# Mutating a minibinder against 5'-nucleotidase YjjG

The target is 5'-nucleotidase YjjG from Flavobacteriaceae, possibly one domain of it: MKIKNITDVFFDLDHTLWDFDKNSALTFEKIFEINKIEVEINKFLDIYLPINLNYWKLYREDKVSKETLRFGRLNDAFLALEVEVNREVIDKLSDDYIEHLSSFNHLFDNTFEILDYLNETTVYIL

The first parent sequence is a 64-residue minibinder: MSDWMKELQSLLKKLQREAIDKDSSKKDFDDAKDEVKKVAEKHKGNAVARFAASMADHIYEGPV

Predicted structure:
């Protein structure tokens, strides 16, 4: 990769400096363990991630409520896996997801520290 | 880190939580997004500010 300035590096790396797939995988591993959901995480995420993106698009377009987004993205993924999970467990998974997502924010915090450091030391990269 | 960078971290964490909080409205989410962008605009040209603004725009696109 040819780097002309540090800002160009940051735009190219925003997806690697904040890895949503890794954060989602760790969070779902934890909440599935807590709620005794026995599915292979990578198989779940392969199905869940495109469903989640579509629900967010619909929510942005005012076509679904936030309640429908929260429930539907998990329920649709479990239905596609042919795993029966009742409403009460899906609701608890949604609440647990929010609670445990913050425990993986170290990647997010580290990204700010890295960008702050690189922004102050642009001479070293040239 | 400066105080405005710590403020952006906190605002982005708030935005992420409001994206999936069942009691948050779409207006609450849009307001939280605007808070991130307002602080980032004061420091445009700084890489942290540009990254925070990009993250705020992409959270709607589905990472949470």
């Amino acid at each position: 990769m040819k780097i002309k300035n540090i800002t160009d590096v940051f735009f190219d790396l925003d997806h690697t400096l904040w890895d949503f797939d890794k954060n989602s995988a760790l969070t779902f591993e934890k909440i599935f363990e807590i709620n005794k959901i026995e599915v292979e995480i990578n198989k779940f995420l392969d199905i869940y991630l495109p469903i989640n993106l579509n629900y967010w698009k619909l929510y942005r377009e005012d076509k679904v409520s936030k309640e429908t987004l929260r429930f539907g993205r998990l329920n649709d993924a479990f239905l596609a896996l042919e795993v029966e999970v009742n409403r009460e467990v899906i609701d608890k998974l949604s609440d647990d997801y929010i609670e445990h997502l913050s425990s993986f924010n170290h990647l997010f915090d580290n990204t700010f520290e890295i960008l702050d450091y690189l922004n102050e030391t642009t001479v070293y990269i040239l | 880190m400066s105080d405005w960078m710590k403020e952006l971290q906190s605002l982005l964490k708030k935005l992420q939580r409001e994206a999936i909080d069942k009691d948050s409205s779409k207006k609450d989410f849009d307001d939280a997004k605007d808070e991130v962008k307002k602080v980032a605009e004061k420091h445009k040209g700084n890489a942290v500010a540009r990254f925070a603004a990009s993250m705020a725009d992409h959270i709607y696109e589905g990472p949470v």

Every structure and every binding outcome here is computed by a structure prediction model; none has been measured in the lab.

## K13D + R50G

This double mutant is predicted to impair binding, so the parent sequence stays as it was. K13 lies in the binder's helix 1, where it rests against the target's N105 and forms a salt bridge with the target's D109. R50, in helix 3, only grazes the target's F11. The model does not settle where either new residue sits. An acid at 13 would put negative charge near D109, a likely reason for the loss, though R50G may share the blame.

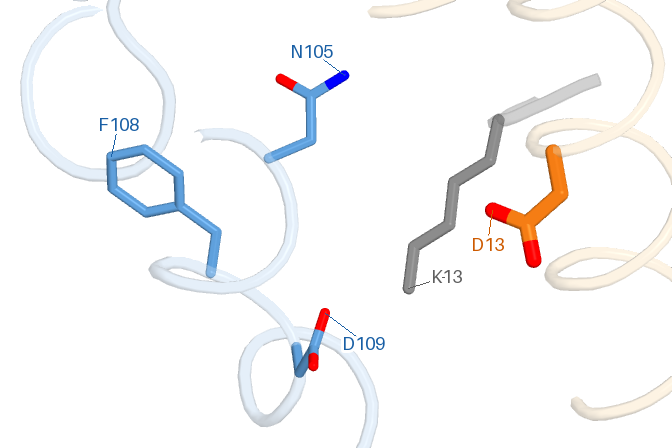
K13D in the binder, with the old side chain in gray, the new one in orange and the target's N105, F108 and D109 in blue. Only one of the repeated predictions is pictured each time, with dashes for its possible hydrogen bonds; some don't hold up in repeat predictions, and the text doesn't count them.

## K13E + D21Y

Again the mutant is predicted to impair binding, and the parent sequence is kept. Glutamate is longer than aspartate but carries the same negative charge, so the likely conflict with the target's D109 remains. D21 sits in the loop after helix 1, where its backbone hydrogen-bonds to the target's K66. Neither new side chain has a settled position in the model, and the two mutations cannot be judged separately.

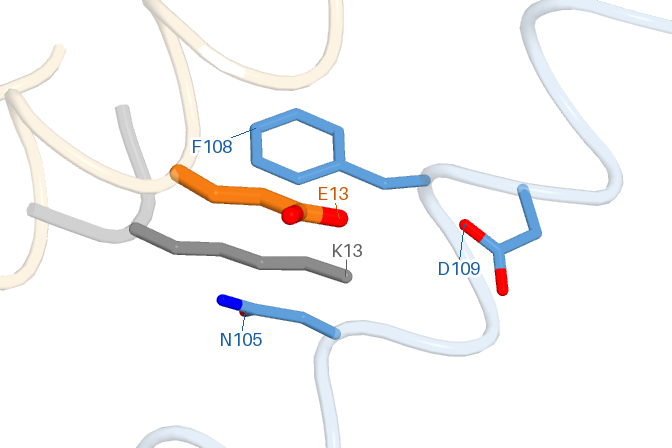
K13E in the binder, near N105, F108 and D109 of the target.

## F29W

This single mutation is predicted to improve binding by a large margin, and F29W enters the parent sequence. In the binder's helix 2, F29 has no steady contact with the target. W29 lies against the target's W56, Y59 and R60. The larger aromatic side chain probably reaches a surface that phenylalanine leaves uncovered, and that surface is itself rich in aromatic residues. Because nothing else changes, the gain belongs to this mutation.

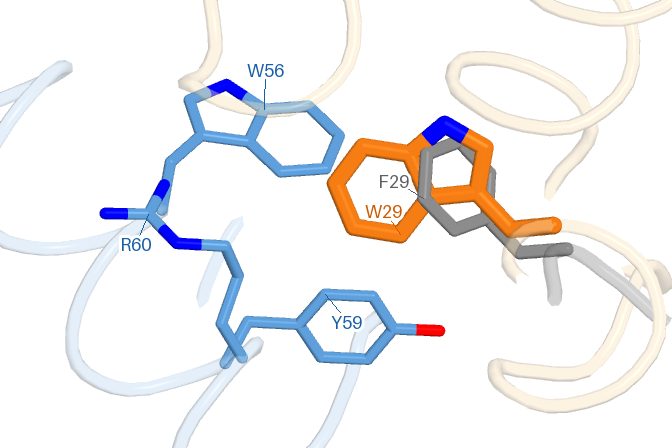
F29W in the binder, with W56, Y59 and R60 of the target.

## K22P

In the loop between helices 1 and 2, this mutation is predicted to impair binding, and the parent sequence does not change. K22 touches the target's R70, and so does P22. The neighboring binder residue S24 even gains a hydrogen bond to the target's K66. The contacts therefore do not explain the result. Proline is more rigid than lysine and lacks its charge, and either difference could matter.

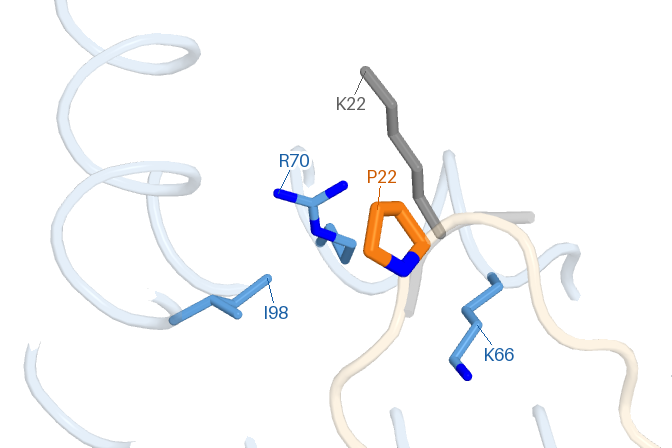
K22P in the binder, with K66, R70 and I98 of the target.

## K26I

Here the mutant is predicted to impair binding severely, so K26 stays in the parent sequence. K26 is in helix 2. Its side chain lies along the target's Y59, R60 and D62, and its backbone hydrogen-bonds to Y59. I26 has no clear position in the model. Isoleucine is greasy and uncharged, so it cannot offer the positive charge that suits the acidic D62. That is the probable cost.

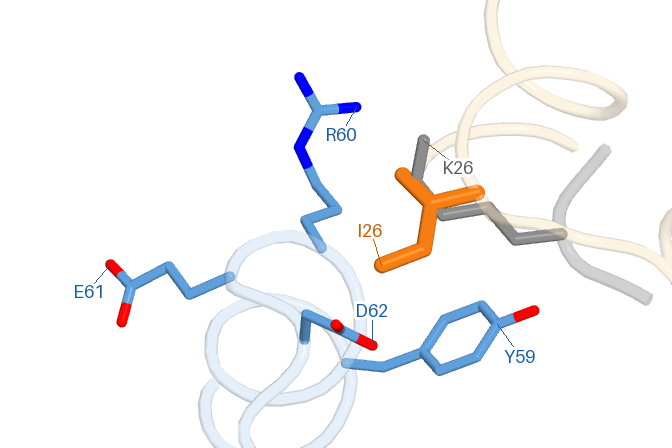
K26I in the binder, with Y59, R60, E61 and D62 of the target.

## K26T + V48I

This pair, too, is predicted to impair binding by a large margin, and neither mutation is carried forward. T26 still touches the target's Y59 and D62 and forms a hydrogen bond to D62, but it loses R60 and the backbone bond to Y59. Threonine is polar yet uncharged, so the missing positive charge remains a plausible reason. In helix 3, V48 sits on the target's F112 and L115; I48 keeps L115 but trades F112 for N119. The share owed to V48I is unknown.

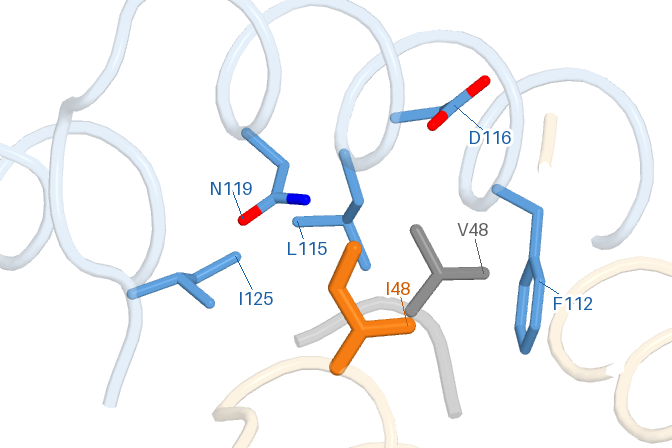
V48I in the binder, with F112, L115, D116, N119 and I125 of the target.

## Q9D + K26I

The outcome is a large predicted loss of binding, and the parent sequence stands. Q9, in helix 1, hydrogen-bonds to the target's D109 and rests on F112. D9 keeps F112 but brings a negative charge close to D109, which is likely unfavorable. This time I26 does hold a position, keeping Y59 and the backbone bond but losing R60 and D62. K26I alone already has a large predicted cost, so how much Q9D adds is unclear.

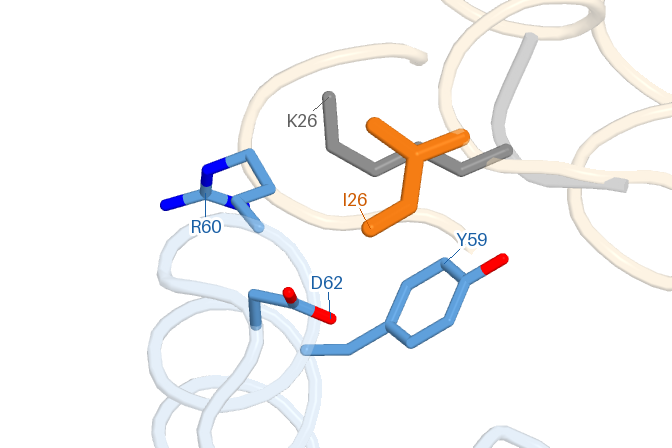
K26I in the binder, with Y59, R60 and D62 of the target.

## A19W

This mutant is predicted to impair binding severely, and A19 remains in the parent sequence. A19 lies near the end of helix 1, and its backbone hydrogen-bonds to the target's K66. W19 gains contact with the target's W56 and I98 but loses that bond. Elsewhere, W29 and Y60 of the binder each lose a contact with the target's R60, although K22 and K26 gain salt bridges with D95 and D62. Tryptophan is probably too large for this spot.

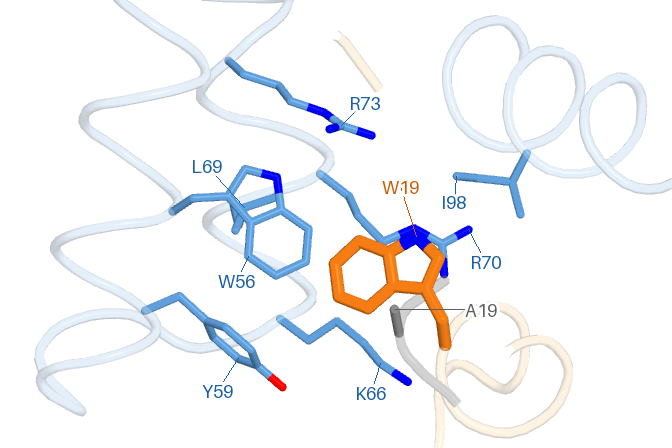
A19W in the binder, with W56, Y59, K66, L69, R70, R73 and I98 of the target.

## D21E + F51I

Predicted binding is essentially unchanged, so the parent sequence is kept. E21 preserves both the negative charge and the backbone hydrogen bond to the target's K66. F51, in helix 3, touches the target's L13, T16, T111, F112 and L115, while the smaller I51 keeps only L115. Binder residues K13, N46 and V48 pick up new contacts, which may offset that loss.

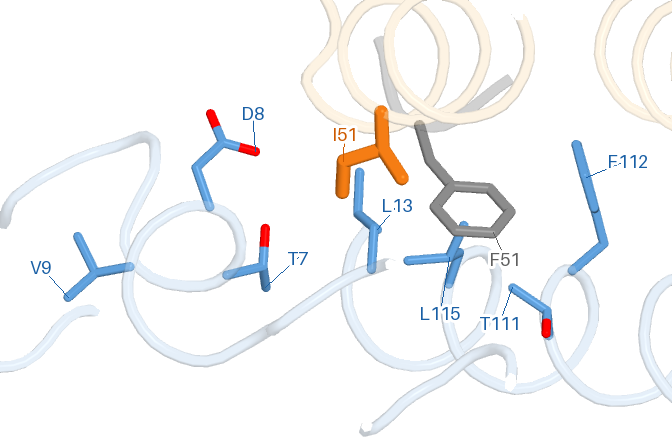
F51I in the binder, with T7, D8, V9, L13, T111, F112 and L115 of the target.

## D3E + P63E

This mutant is predicted to improve binding, and both mutations enter the parent sequence. Residue 3, in helix 1, has no steady target contact before or after. P63, in the loop at the binder's C-terminal end, only grazes the target's N52, whereas E63 rests against F20. Nearby, H58 gains the target's W18, and V64 gains W56 plus a backbone hydrogen bond to Y97. Glutamate's longer side chain may help it reach F20. The contacts point toward residue 63, but the two mutations were never separated.

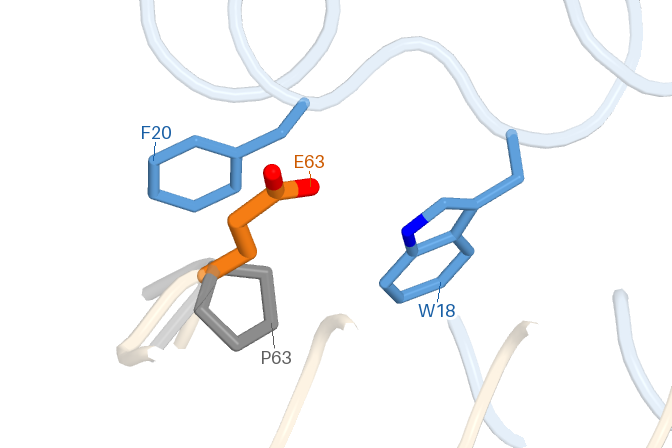
P63E in the binder, with W18 and F20 of the target.

## S25A

The mutation leaves predicted binding about where it was, and S25 stays in the parent sequence. This loop residue only grazes the target's Y59, as serine or as alanine. The backbone bonds from S24 to K66 and from K26 to Y59 disappear, while S24 gains a different hydrogen bond to K66. Removing one small hydroxyl group at the edge of the interface seems to matter little.

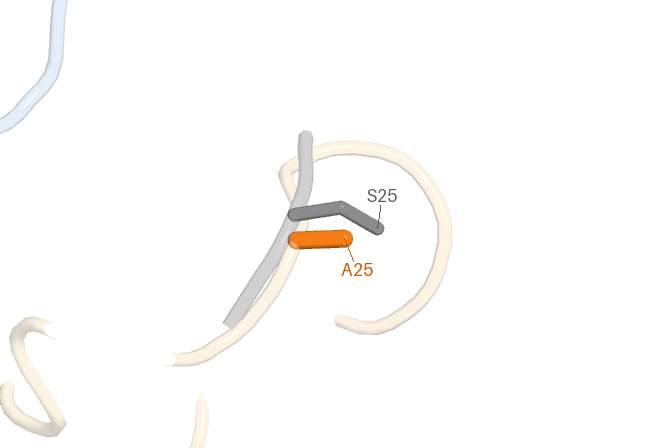
S25A in the binder, with no target residue close enough to be drawn.

## Q16L + I20L

Predicted binding barely moves, and the parent sequence is retained. Q16, in helix 1, only brushes a largely aromatic patch of the target; L16 settles against F104 and F108. Further along the same helix, L20 touches W56, Y97, I98 and L101 and keeps the backbone hydrogen bond to R70. These added greasy contacts bring no predicted gain, and the contacts do not show why.

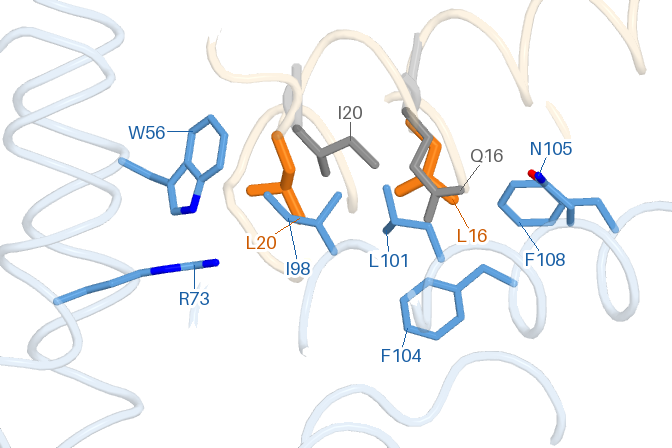
Q16L and I20L in the binder, with W56, R73, I98, L101, F104, N105 and F108 of the target.

## G62T

This mutant is predicted to impair binding by a large margin, leaving the parent sequence as it is. G62 sits in the C-terminal loop, and its backbone hydrogen-bonds to the target's N52. T62 keeps that bond and adds contact with L53. However, H58 loses W18, and V64 loses its backbone bond to Y97. Glycine has no side chain, so threonine's extra bulk probably disturbs this close-fitting stretch.

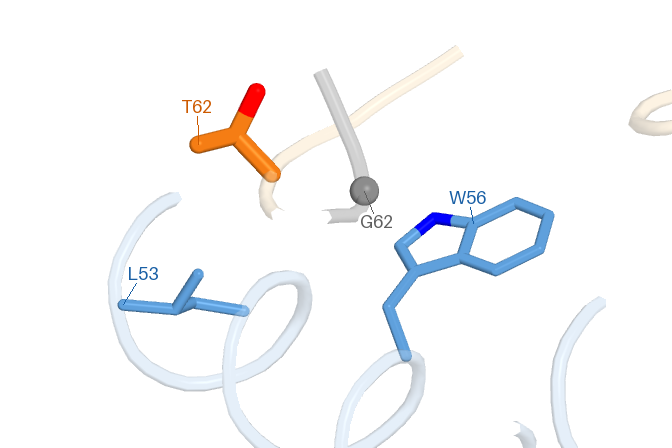
G62T in the binder, with L53 and W56 of the target.

## A19V + F51Y

The double mutant is predicted to impair binding severely, and neither mutation is kept. V19 touches the target's W56, but its backbone bond shifts from K66 to R70. Y51 keeps the same neighbors as F51: T111, F112 and L115. The extra bulk at 19 may be unwelcome, as it appeared to be for tryptophan. Tyrosine also brings a polar hydroxyl to a mostly greasy area. Which mutation costs more cannot be told.

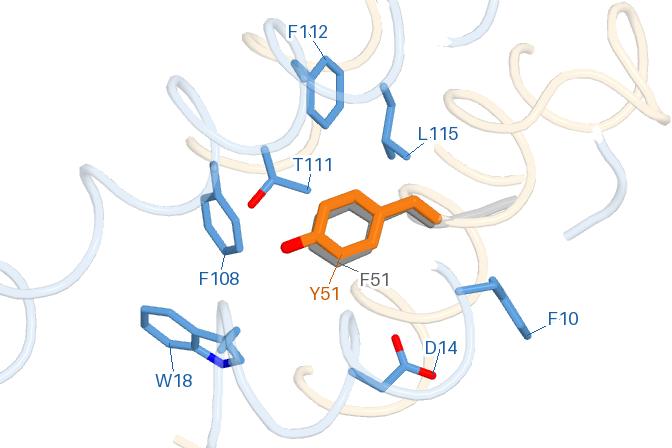
F51Y in the binder, with F10, D14, W18, F108, T111, F112 and L115 of the target.

## Q9L + Q16V

This pair is predicted to improve binding, and both mutations join the parent sequence. L9 gives up the hydrogen bond to the target's D109 but touches F108 as well as F112. V16 turns a grazing contact into a firmer one with L101, F104 and F108. Greasy side chains likely suit this phenylalanine-rich face better than glutamine does. The credit remains shared, since neither mutation is tested alone.

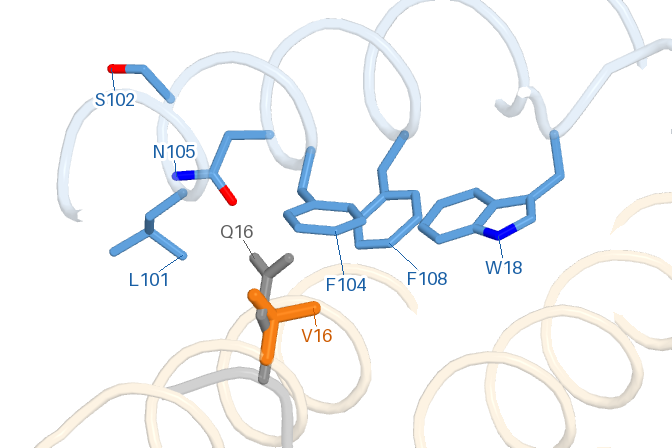
Q16V in the binder, with W18, L101, S102, F104, N105 and F108 of the target.

## K22P in the current parent sequence

Here proline is predicted to impair binding severely, and K22 stays. P22 touches the target's R70 and I98, so its own contacts do not account for the result. Around it, V16 loses L101, A19 loses W56 and I20 loses Y97, while I20 gains I98 and V64 gains L101. Proline's rigidity may disturb the neighboring residues, but that remains a guess.

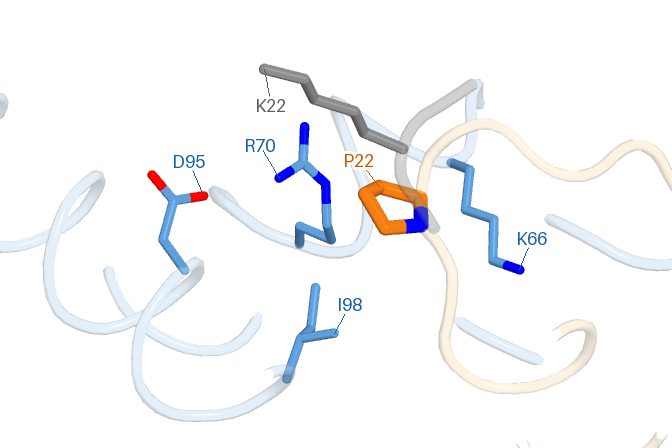
K22P in the binder, with K66, R70, D95 and I98 of the target.

## L8P + L9V

This mutant is predicted to impair binding, so both leucines remain. L8 rests on the target's F112, a contact P8 does not keep. V9 holds F112 but loses F108, as expected of a shorter side chain. S2 gains hydrogen bonds to D116 and M5 gains F112, apparently without making up the difference. Proline also fits poorly inside a helix, though its share of the loss cannot be isolated.

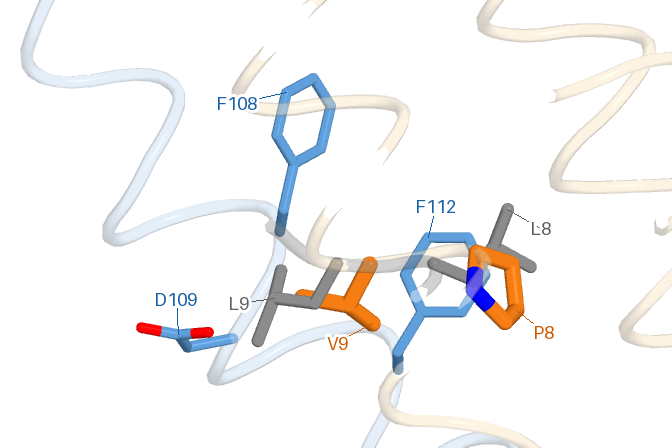
L8P and L9V in the binder, with F108, D109 and F112 of the target.

## The best design

The best design is the parent sequence that carries D3E, Q9L, Q16V, F29W and P63E. It is predicted to bind far better than the starting sequence: MSEWMKELLSLLKKLVREAIDKDSSKKDWDDAKDEVKKVAEKHKGNAVARFAASMADHIYEGEV

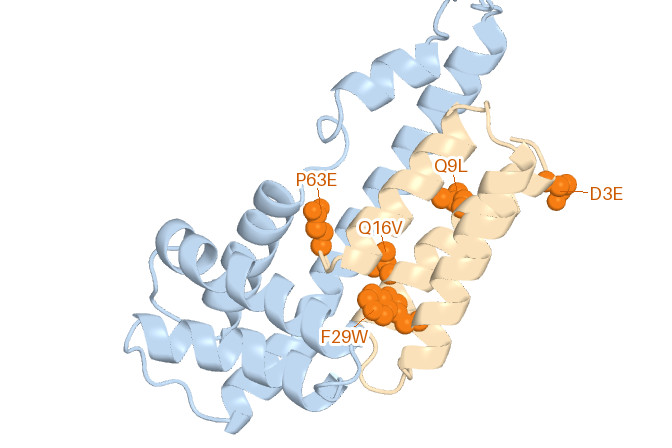
The whole complex, with the target in pale blue, the binder in pale orange and the side chains that differ from the start as orange spheres.

## What this target wants from a binder

The predictions favor a greasy face on helix 1. Positions 8, 9 and 16 meet the target's L101, F104, F108 and F112, and leucine at 8 and 9 with valine at 16 is the best combination found. Leucine at 16, tried with I20L, gives no predicted gain, so greasiness alone is not enough.

Charge matters at two lysines. K13 faces D109, and both mutants with an acid there are predicted to be worse, though each carries a second mutation. K26 lies beside D62, and the evidence is firmer: isoleucine alone is predicted to be very costly, and threonine fares badly alongside V48I.

Position 29 wants a large aromatic side chain. Tryptophan, which meets W56, Y59 and R60, has the clearest predicted benefit of any single mutation.

Some positions favor small residues. Glycine is preferred over threonine at 62, and alanine over tryptophan at 19; valine at 19 also fails, but together with F51Y. At 51, phenylalanine remains a sensible choice: isoleucine looks neutral beside D21E, and tyrosine appears only in that failed pair. Glutamate at 63 is favored, with the caveat that it arrived with D3E.

The predictions advise against proline at 22, acids near D109, loss of the positive charge at 26, and added bulk at 19 or 62. They also show that new contacts are no guarantee: A19W and G62T both gain some and are still predicted to bind far worse.